# Reading a Protein Interface, One Replacement at a Time

Target sequence: MKFPYLTLPSITPLGKTIIDKVPILKIEFKEFYLNCMIDTGAHVSMMPAEFGVAIGLNIKRGEPLLITGIDNIAIPSYIHKVEFYVGKILCKIEVAFSEKFKFPYGLLGRRDFFDMFKIHFYQSEGFFELETY

Starting binder sequence: MITEEELASMSAFLKQGFKSKKAALRMLEYMLARAEDELGTSDEKAVKASIKNLKAAIKEAKAIDWDSEDLEVVVLIEYGDFIVVHIFKRPR

Predicted structure:
């Protein structure tokens, strides 16, 4: 399965706008589609809590997890098992949902998701590929 | 309603296509409740703006016609100093 890189504007610490190429995968829940960045730097997949509510989850009933970034600021999250489609392939992964994660997209981390797919990055050609094992 | 020109200027990356009115309203009501809990604990002007925008989005989500084979409802959320929500239809 072949997917385009998306081009996103981004603001540097010095206030400059730059153009960033991002491997964005659209995933399909029963209720809606969600765009997710494929993030090899993330151990656990993460989503804004509001998207978990959209699929019918009670966020705080999940297993608590504190996620610490490189700045050592921890944000609270709650792990839930979720199901979604990538094309016709059903994916079952654990996702950390957080009220403090305020992006209009999710992150797909190494846990579970990277065990389901070989991921081929062709950034200079503007696409990436997913292949099942 | 968002115009076709405004839709074309938006990144597809920032758009969620919703299949369910019920799911969209659950999400928006949750976001509204969270914003209301922030009154008096953060920048009150920005929190009040988010509340106003979320209430307008809920009203629009209730009013829009979700029953179409050719169109899907998009809920676009912008996270900035305050929340902005756009609801519109696009081809599936």

The target was a Peptidase A2 domain-containing protein from a marine sediment metagenome, and the sequence shown may be only one domain of it. The binder was a 92-residue minibinder. Every structure and every binding outcome described here was computed by a model; none was measured in a laboratory.

The site on the target combined greasy and acidic surfaces. Strands supplied Leu6, Leu8, Ile24, Phe32 and Asn35, among others; a helix supplied Glu50, Phe51, Val53 and Ala54; loops supplied Glu31, Glu99 and the stretch from Lys102 to Tyr105. The starting binder met this surface with its first helix, the short strand and loop that followed (residues 15 to 20), its second helix, and Tyr79 on a later strand. Each design below was made from the best design so far and compared with it.

## Design 1: Ala23Leu and Tyr30Glu

Both replacements fell on the binder's second helix. As far as binding the target went, the pair was predicted to be strongly detrimental, so the starting design stayed the best so far. Ala23 had rested on the target's Glu31. Tyr30 had packed on the target's Ala49, Glu50, Val53 and Glu99, with a hydrogen bond to Glu99. The model found no placement of the new design that could be trusted, so its contacts cannot be read. A likely factor was charge: Glu30 would have put a negative group near two of the target's glutamates.

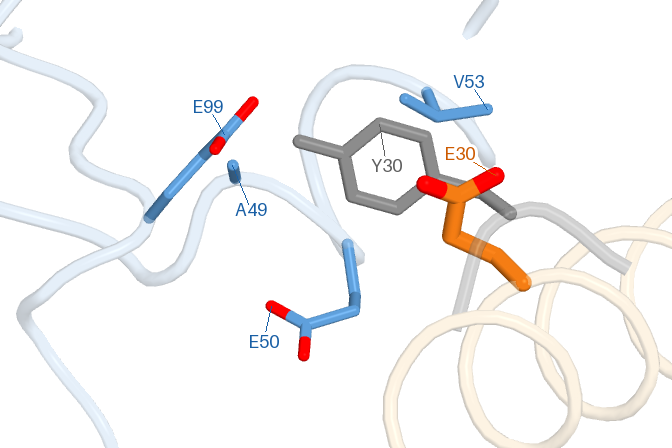
Tyr30Glu in close-up, with the old side chain gray, the new one orange, and the target's Ala49, Glu50, Val53 and Glu99 blue. These views use one predicted model apiece and draw its polar contacts as dashes; the text follows the consensus of the predictions, so the two can differ.

## Design 2: Tyr30Leu and Met31Tyr

These replacements were neighbors on the second helix. The double variant's predicted binding fell far short of the best design so far, which was kept. Tyr30 had made the contacts described above, and Met31 had packed on the target's Glu50. Again the model reached no dependable pose, so the new contacts are unknown. Leu30 had neither the aromatic ring nor the hydroxyl of tyrosine, which may have contributed, but the two replacements were not separated.

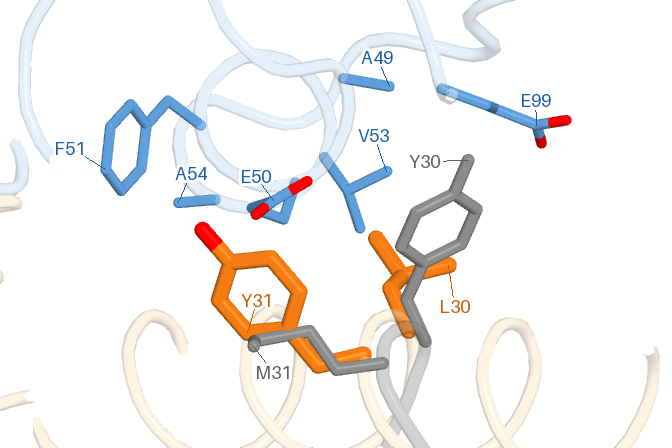
Tyr30Leu and Met31Tyr, with the variant laid onto the earlier design's pose, near the target's Ala49, Glu50, Phe51, Val53, Ala54 and Glu99.

## Design 3: Ser11Val, Met27Val and Tyr30Phe

Ser11 sat on the first helix, the other two on the second. It was this triple variant whose binding was modelled next, and that binding came out much weaker than that of the best design so far, which did not change. Ser11 had only grazed the target's Leu8, and Val11 made no lasting contact. Met27 had packed on the target's Glu50, Phe51 and Ala54; Val27 lost Phe51. Phe30 kept all of tyrosine's packing but not the hydrogen bond to Glu99. The shorter valine at position 27 may have left Phe51 less well covered, though the three effects were not isolated.

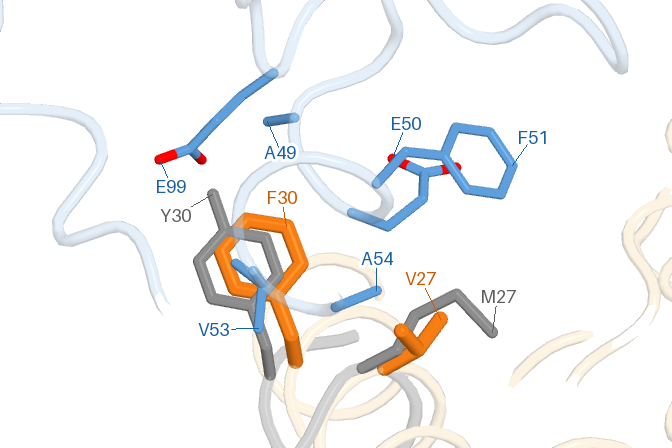
Met27Val and Tyr30Phe, with the target's Ala49, Glu50, Phe51, Val53, Ala54 and Glu99.

## Design 4: Phe13Asn, Gln16Ile and Ala23Ile

These replacements touched the first helix, the short strand and the second helix. The target was predicted to associate less readily with this variant than with the best design so far, which was retained. Phe13 had packed on the target's Leu8, Ile24, Asn35 and Tyr105, while Asn13 merely brushed Pro104. Ile16 kept its packing on Phe32 and Phe51 but lost the side-chain hydrogen bond to the backbone of Pro104. Ile23 actually gained packing, on the target's Phe32 and Ala54. A small polar asparagine was probably a poor substitute for an aromatic ring among greasy residues, but the loss belongs to the group.

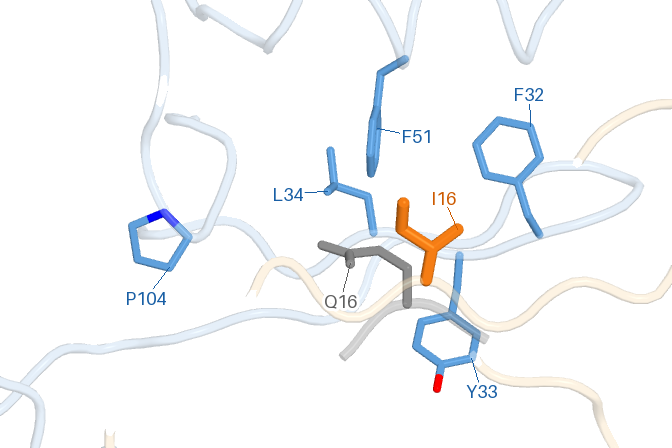
Gln16Ile, with the target's Phe32, Tyr33, Leu34, Phe51 and Pro104.

## Design 5: Met1Gly, Leu14Ser and Ser68Asp

Only Leu14, on the first helix, touched the target; Met1 and Ser68 sat in loops away from it. Under these replacements, the interface was predicted to become stronger, and this became the best design so far, carrying Gly1, Ser14 and Asp68 forward. Ser14 still packed on the target's Pro104, as Leu14 had. Elsewhere, the binder's Ser20 gained a backbone hydrogen bond with Glu31 and Ile77 gained packing on Phe51, while Gln16 lost Phe32. These contacts do not show which replacement helped.

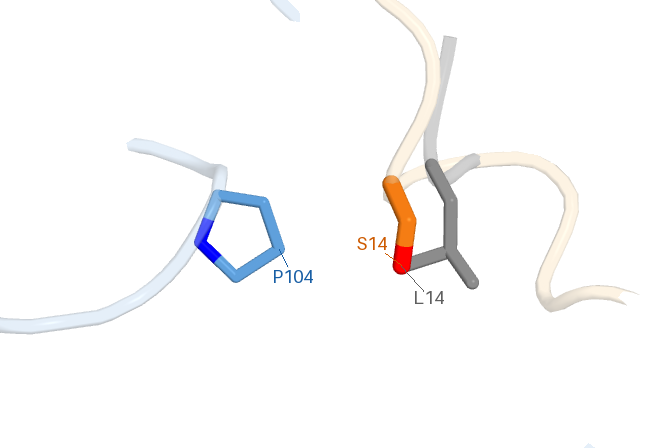
Leu14Ser, with the target's Pro104.

## Design 6: Met10Arg, Arg34Gln and Ser42Gly

Position 10 lay on the first helix, 34 on the second and 42 in a loop. Under these replacements, the binder's predicted affinity moved downward, and the best design so far held its place. Neither residue 10 nor residue 42 touched the target before or after. Arg34 had packed on the target's Glu99; Gln34 made only marginal contact with Glu50, Glu99 and Lys102. Losing a positive charge beside acidic residues may have mattered. Lost contacts elsewhere, including Phe13 with Asn35 and Lys19 with Glu28, may also have played a part.

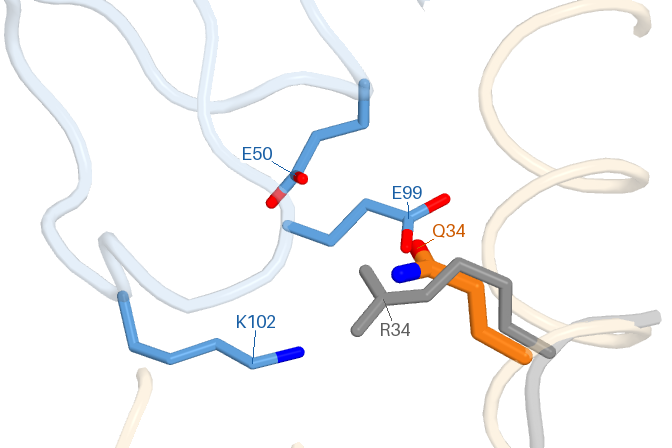
Arg34Gln, with the target's Glu50, Glu99 and Lys102.

## Design 7: Ser14Arg and Lys15Arg

These adjacent positions lay where the first helix gave way to the short strand. As far as binding the target went, the pair was predicted to be neutral, so neither replacement was carried forward. Arg14 packed on the target's Pro104 just as Ser14 had. Lys15 had lightly touched Asn35, and Arg15 lightly touched Asn35 and Tyr33. Position 14 may simply have been undemanding about its side chain, since contact with Pro104 survived a large change in size and charge.

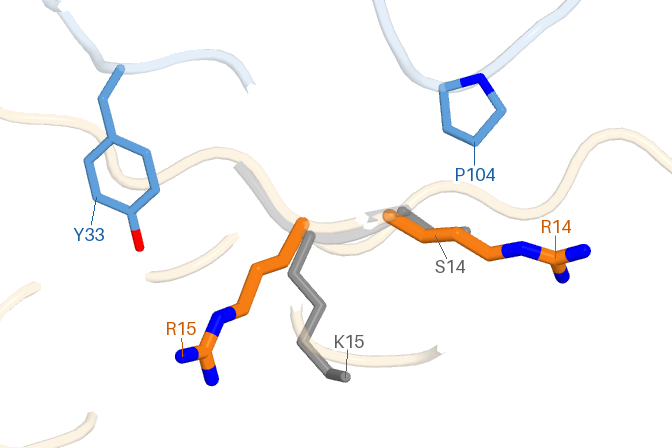
Ser14Arg and Lys15Arg, with the target's Tyr33 and Pro104.

## Design 8: Ser14Leu, Gly17Tyr and Phe18Tyr

All three replacements fell in or beside the segment running along the target's edge. The triple variant's predicted binding was far below that of the best design so far, which was kept. Gly17 had shared a backbone hydrogen bond with the target's Tyr33; Tyr17 lost it and only skimmed Phe32 and Tyr33. Tyr18 held on to Phe32 but lost Ala54, and Leu14 met Pro104 only slightly. A bulky side chain at position 17 may have kept the backbones apart, although the other two replacements could have contributed.

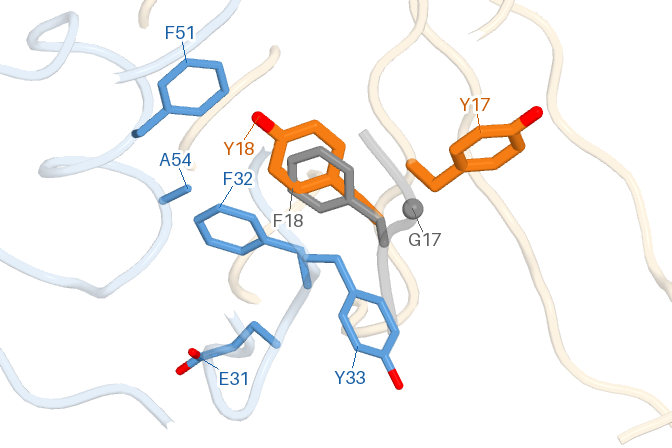
Gly17Tyr and Phe18Tyr, with the target's Glu31, Phe32, Tyr33, Phe51 and Ala54.

## Design 9: Gln16Leu, Lys19Val and Tyr79Asp

These replacements reached the short strand, the loop after it and a later strand. It was this triple variant whose binding was computed next, and it came out weaker than that of the best design so far, which remained in place. Lys19 had formed a salt bridge with the target's Glu28, a side-chain hydrogen bond to the backbone of Phe29 and a backbone hydrogen bond with Glu31. Val19 kept none of these and packed on Phe32 instead. Leu16 made only faint contacts, and Asp79 lost tyrosine's packing on Phe103 and Pro104. The whole binder shifted, and Phe13 lost Leu8, Asn35 and Tyr105. One plausible reason was that uncharged valine could not pair with Glu28.

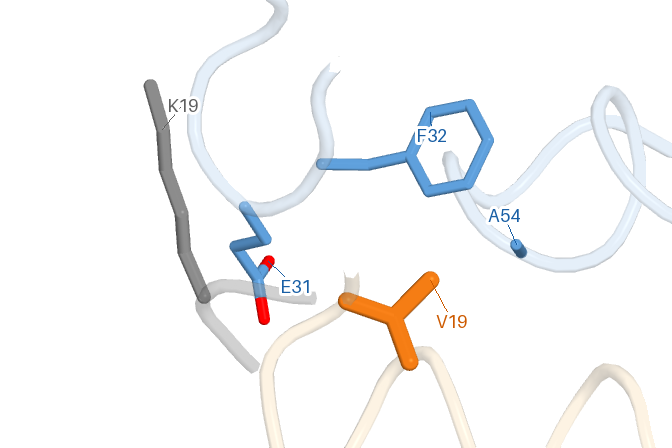
Lys19Val, with the old binder laid onto the new pose, near the target's Glu31, Phe32 and Ala54.

## Design 10: Phe18Leu and Met27Val

Position 18 sat in the loop before the second helix, and position 27 on that helix. The target was predicted to associate much less readily with this variant than with the best design so far, which was unchanged. Phe18 had packed on the target's Phe32 and Ala54; Leu18 kept only Phe32. Val27 kept Glu50 and Ala54 but lost Phe51. Both new side chains were smaller, which may have left the greasy surface less well filled. The share owed to each is unknown.

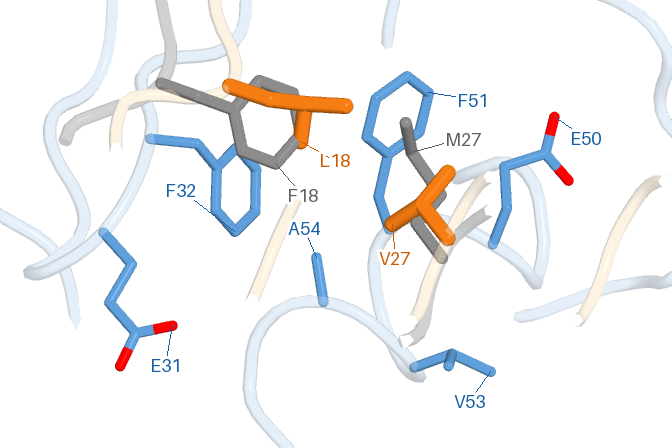
Phe18Leu and Met27Val, with the target's Glu31, Phe32, Glu50, Phe51, Val53 and Ala54.

## Design 11: Ser9Gln and Val74Phe

Ser9 lay on the first helix and Val74 on a later strand, and neither had touched the target. Under these replacements, the interface was predicted to become stronger, and Gln9 and Phe74 joined the best design so far. Gln9 formed a hydrogen bond to the target's Thr7, while Phe74 still made no contact. Gln16 also gained packing on Asn35 and a hydrogen bond to it, and Phe18 exchanged Ala54 for Phe51. The longer, polar side chain of Gln9 offers a reasonable explanation, but a contribution from Phe74 cannot be excluded.

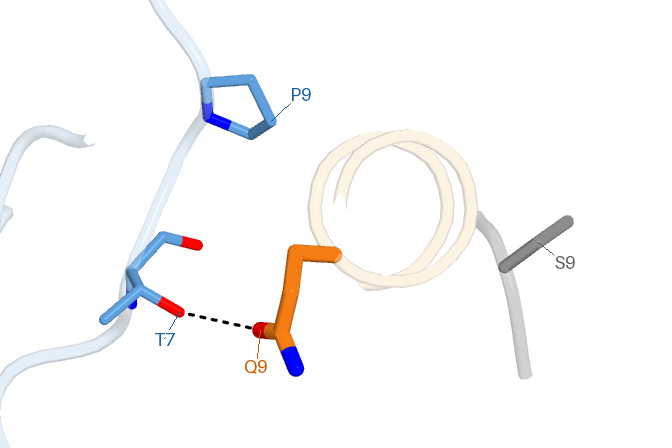
Ser9Gln, with the old binder laid onto the new pose, near the target's Thr7 and Pro9.

## Design 12: Ser11Gly and Pro91Lys

Ser11 sat on the first helix and Pro91 near the chain's end. Under this pair, the binder's predicted affinity moved downward, and the best design so far stood. Neither position touched the target before or after. The visible changes lay elsewhere: Lys15 lost its backbone hydrogen bond to Asn35, and Gln16 lost packing on Leu34 and a hydrogen bond to the backbone of Asn35. Glycine tends to loosen helices, so Gly11 may have disturbed the neighboring segment indirectly.

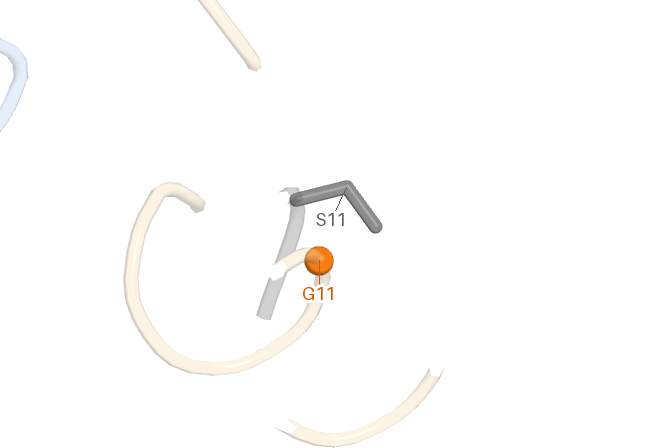
Ser11Gly, with no target residue close enough to be drawn.

## Design 13: Arg34Gln and Ala63Ser

Position 34 was on the second helix, facing the target, while position 63 was on the third, away from it. As far as binding the target went, the pair was predicted to be detrimental, and it was set aside. Arg34 had formed a salt bridge with the target's Glu99, whereas Gln34 made only passing contact. Losing that charge pairing is the likeliest reason, since residue 63 met nothing on the target.

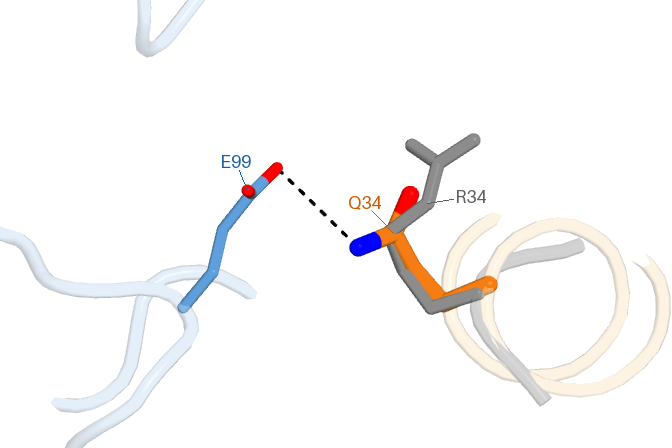
Arg34Gln, with the target's Glu99.

## Design 14: Ala24Leu, Arg34Gln and Pro91Lys

Here Arg34Gln came with two replacements at positions that did not touch the target. The triple variant's predicted binding roughly matched that of the best design so far, which was left as it was. This time Gln34 made a hydrogen bond to the target's Glu99, and Tyr79 gained packing on Glu50. That polar link may have partly made up for the lost salt bridge, though help from Leu24 or Lys91 cannot be ruled out.

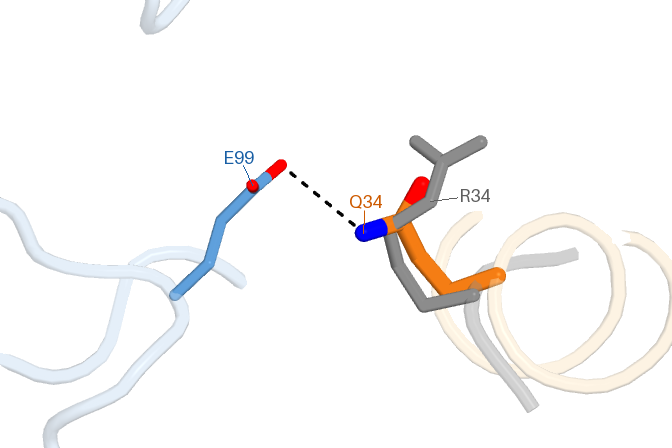
Arg34Gln, in the company of Ala24Leu and Pro91Lys, with the target's Glu99.

## Design 15: Phe13Tyr and Tyr79Ile

Position 13 faced the target from the first helix and position 79 from a later strand. It was this double variant whose binding was modelled next, and that binding was much weaker than that of the best design so far, which was kept. Tyr13 stayed on the target's Leu8 and Tyr105 but lost Leu6, Ile24 and the backbone hydrogen bond to Asn35. Ile79 lost the hydrogen bond to Glu50 and the packing on Phe103 and Pro104, keeping only a light touch on Lys102. Isoleucine has no hydroxyl or ring to replace those contacts, but the damage cannot be divided between the two positions.

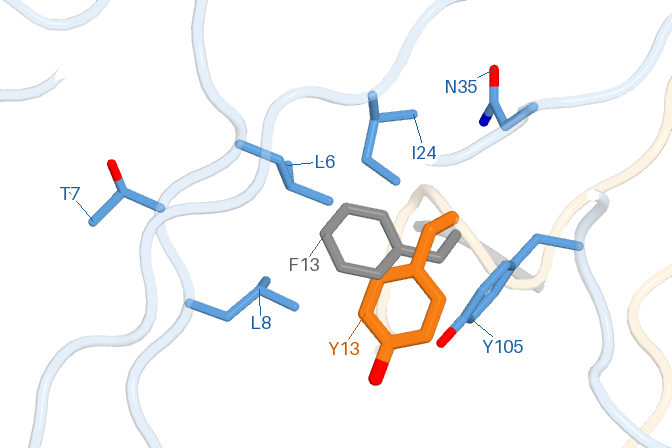
Phe13Tyr, with the target's Leu6, Thr7, Leu8, Ile24, Asn35 and Tyr105.

## Design 16: Ile2Tyr, Gln16Glu and Arg26Met

These replacements fell in the opening loop, the short strand and the second helix. The target was predicted to associate far less readily with this variant than with the best design so far, which did not change. Tyr2 gained packing on the target's Pro9. Gln16 had packed on Leu34, Asn35 and Phe51 and hydrogen-bonded to Asn35 and to the backbone of Asn35 and Pro104; Glu16 only brushed Tyr33. Arg26 had hydrogen-bonded to the backbone of Val53 and Ala54, and Met26 lacked the polar group to do so. That loss may have added to the one at position 16.

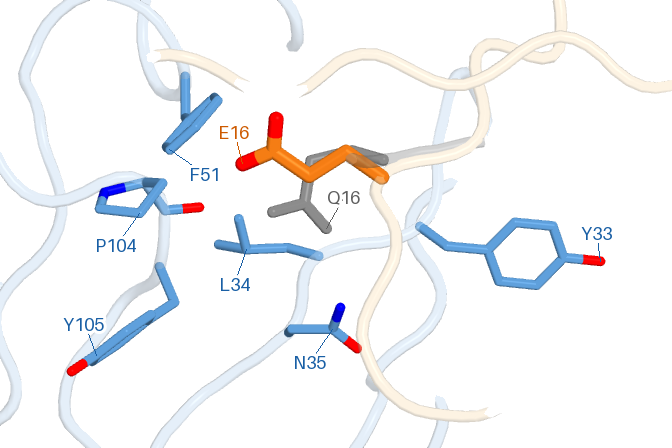
Gln16Glu, with the target's Tyr33, Leu34, Asn35, Phe51, Pro104 and Tyr105.

## Design 17: Val47Ala, Ala63Ser and Leu76Tyr

Positions 47 and 63 sat on the third helix and position 76 on a later strand. Under these replacements, the interface was predicted to become neither stronger nor weaker, so none was adopted. No residue involved touched the target, before or after, and no contact elsewhere changed. Their distance from the interface fits the result.

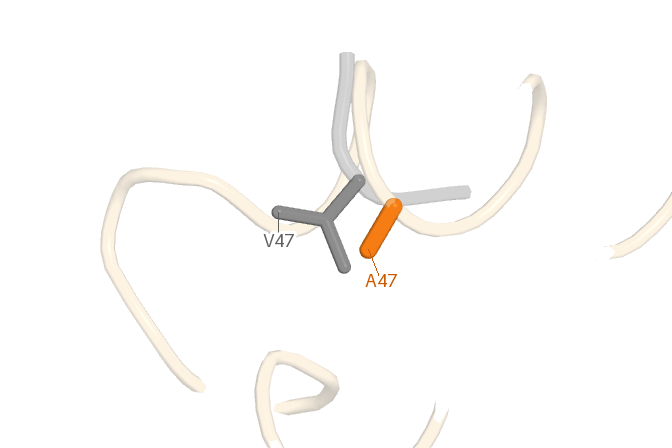
Val47Ala, with no target residue close enough to be drawn.

## Design 18: Glu6Asp and Tyr30Phe

Position 6 was on the first helix and position 30 on the second. Under this pair, the binder's predicted affinity hardly moved, and the best design so far was retained. Asp6 packed on the target's Pro9 where Glu6 had packed on Ile19. Phe30 kept tyrosine's packing on Ala49, Glu50, Val53 and Glu99 but lost the hydrogen bond to Glu99. The aromatic ring probably mattered more here than the hydroxyl.

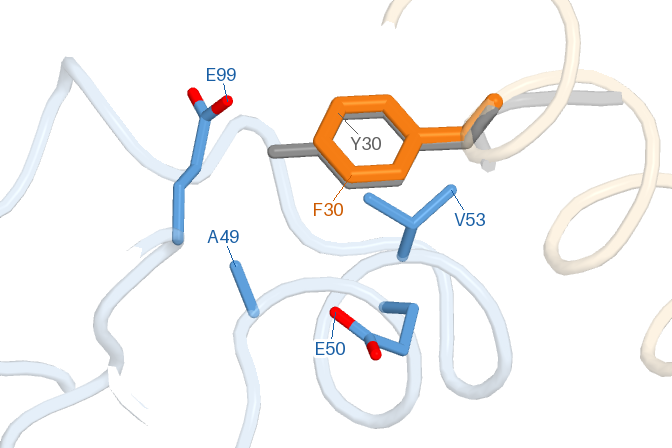
Tyr30Phe, with the target's Ala49, Glu50, Val53 and Glu99.

## The final design

The best design overall was the one from Design 11, carrying Met1Gly, Ser9Gln, Leu14Ser, Ser68Asp and Val74Phe. It was predicted to bind far better than the starting design, and the model was confident of its interface.

Final binder sequence: GITEEELAQMSAFSKQGFKSKKAALRMLEYMLARAEDELGTSDEKAVKASIKNLKAAIKEAKAIDWDDEDLEVFVLIEYGDFIVVHIFKRPR

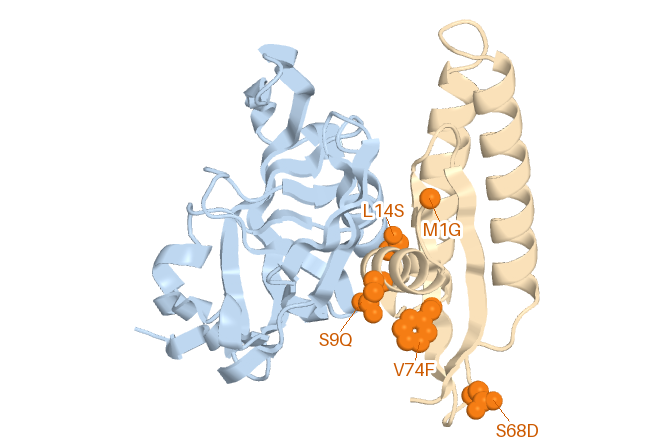
The whole final complex, with the target pale blue, the binder pale orange, and the side chains that differ from the start shown as orange spheres.

## What this target wants from a binder

The predictions favor large, greasy side chains where the binder meets the target's hydrophobic patches. Phe13, Phe18 and Met27 filled these places, and every design that replaced one of them was predicted to be worse, though always alongside other changes. Position 30 favors an aromatic ring: phenylalanine was tolerated in one pairing, while designs with glutamate or leucine there fared badly.

Polar and positive groups have their own places. Lys19 suits Glu28, and Arg26 reaches the backbone of Val53 and Ala54. Arg34 suits Glu99; glutamine there was predicted to be costly in two designs and harmless in the one where it hydrogen-bonded to Glu99. Gln16 appears hard to replace, since designs with isoleucine, leucine or glutamate all lost ground. Tyr79 is best kept, because it combines packing with a hydrogen bond to Glu50. Gln9 is a promising way to reach Thr7, though it was tested only with Val74Phe.

Gly17 is best left small, so that its backbone can pair with Tyr33. Position 14 is more forgiving: serine and arginine both kept contact with Pro104. The predictions advise against adding negative charge near Glu50 and Glu99, trimming the greasy contacts, or assuming that a residue away from the target is free to change, as the design with Ser11Gly and Pro91Lys showed.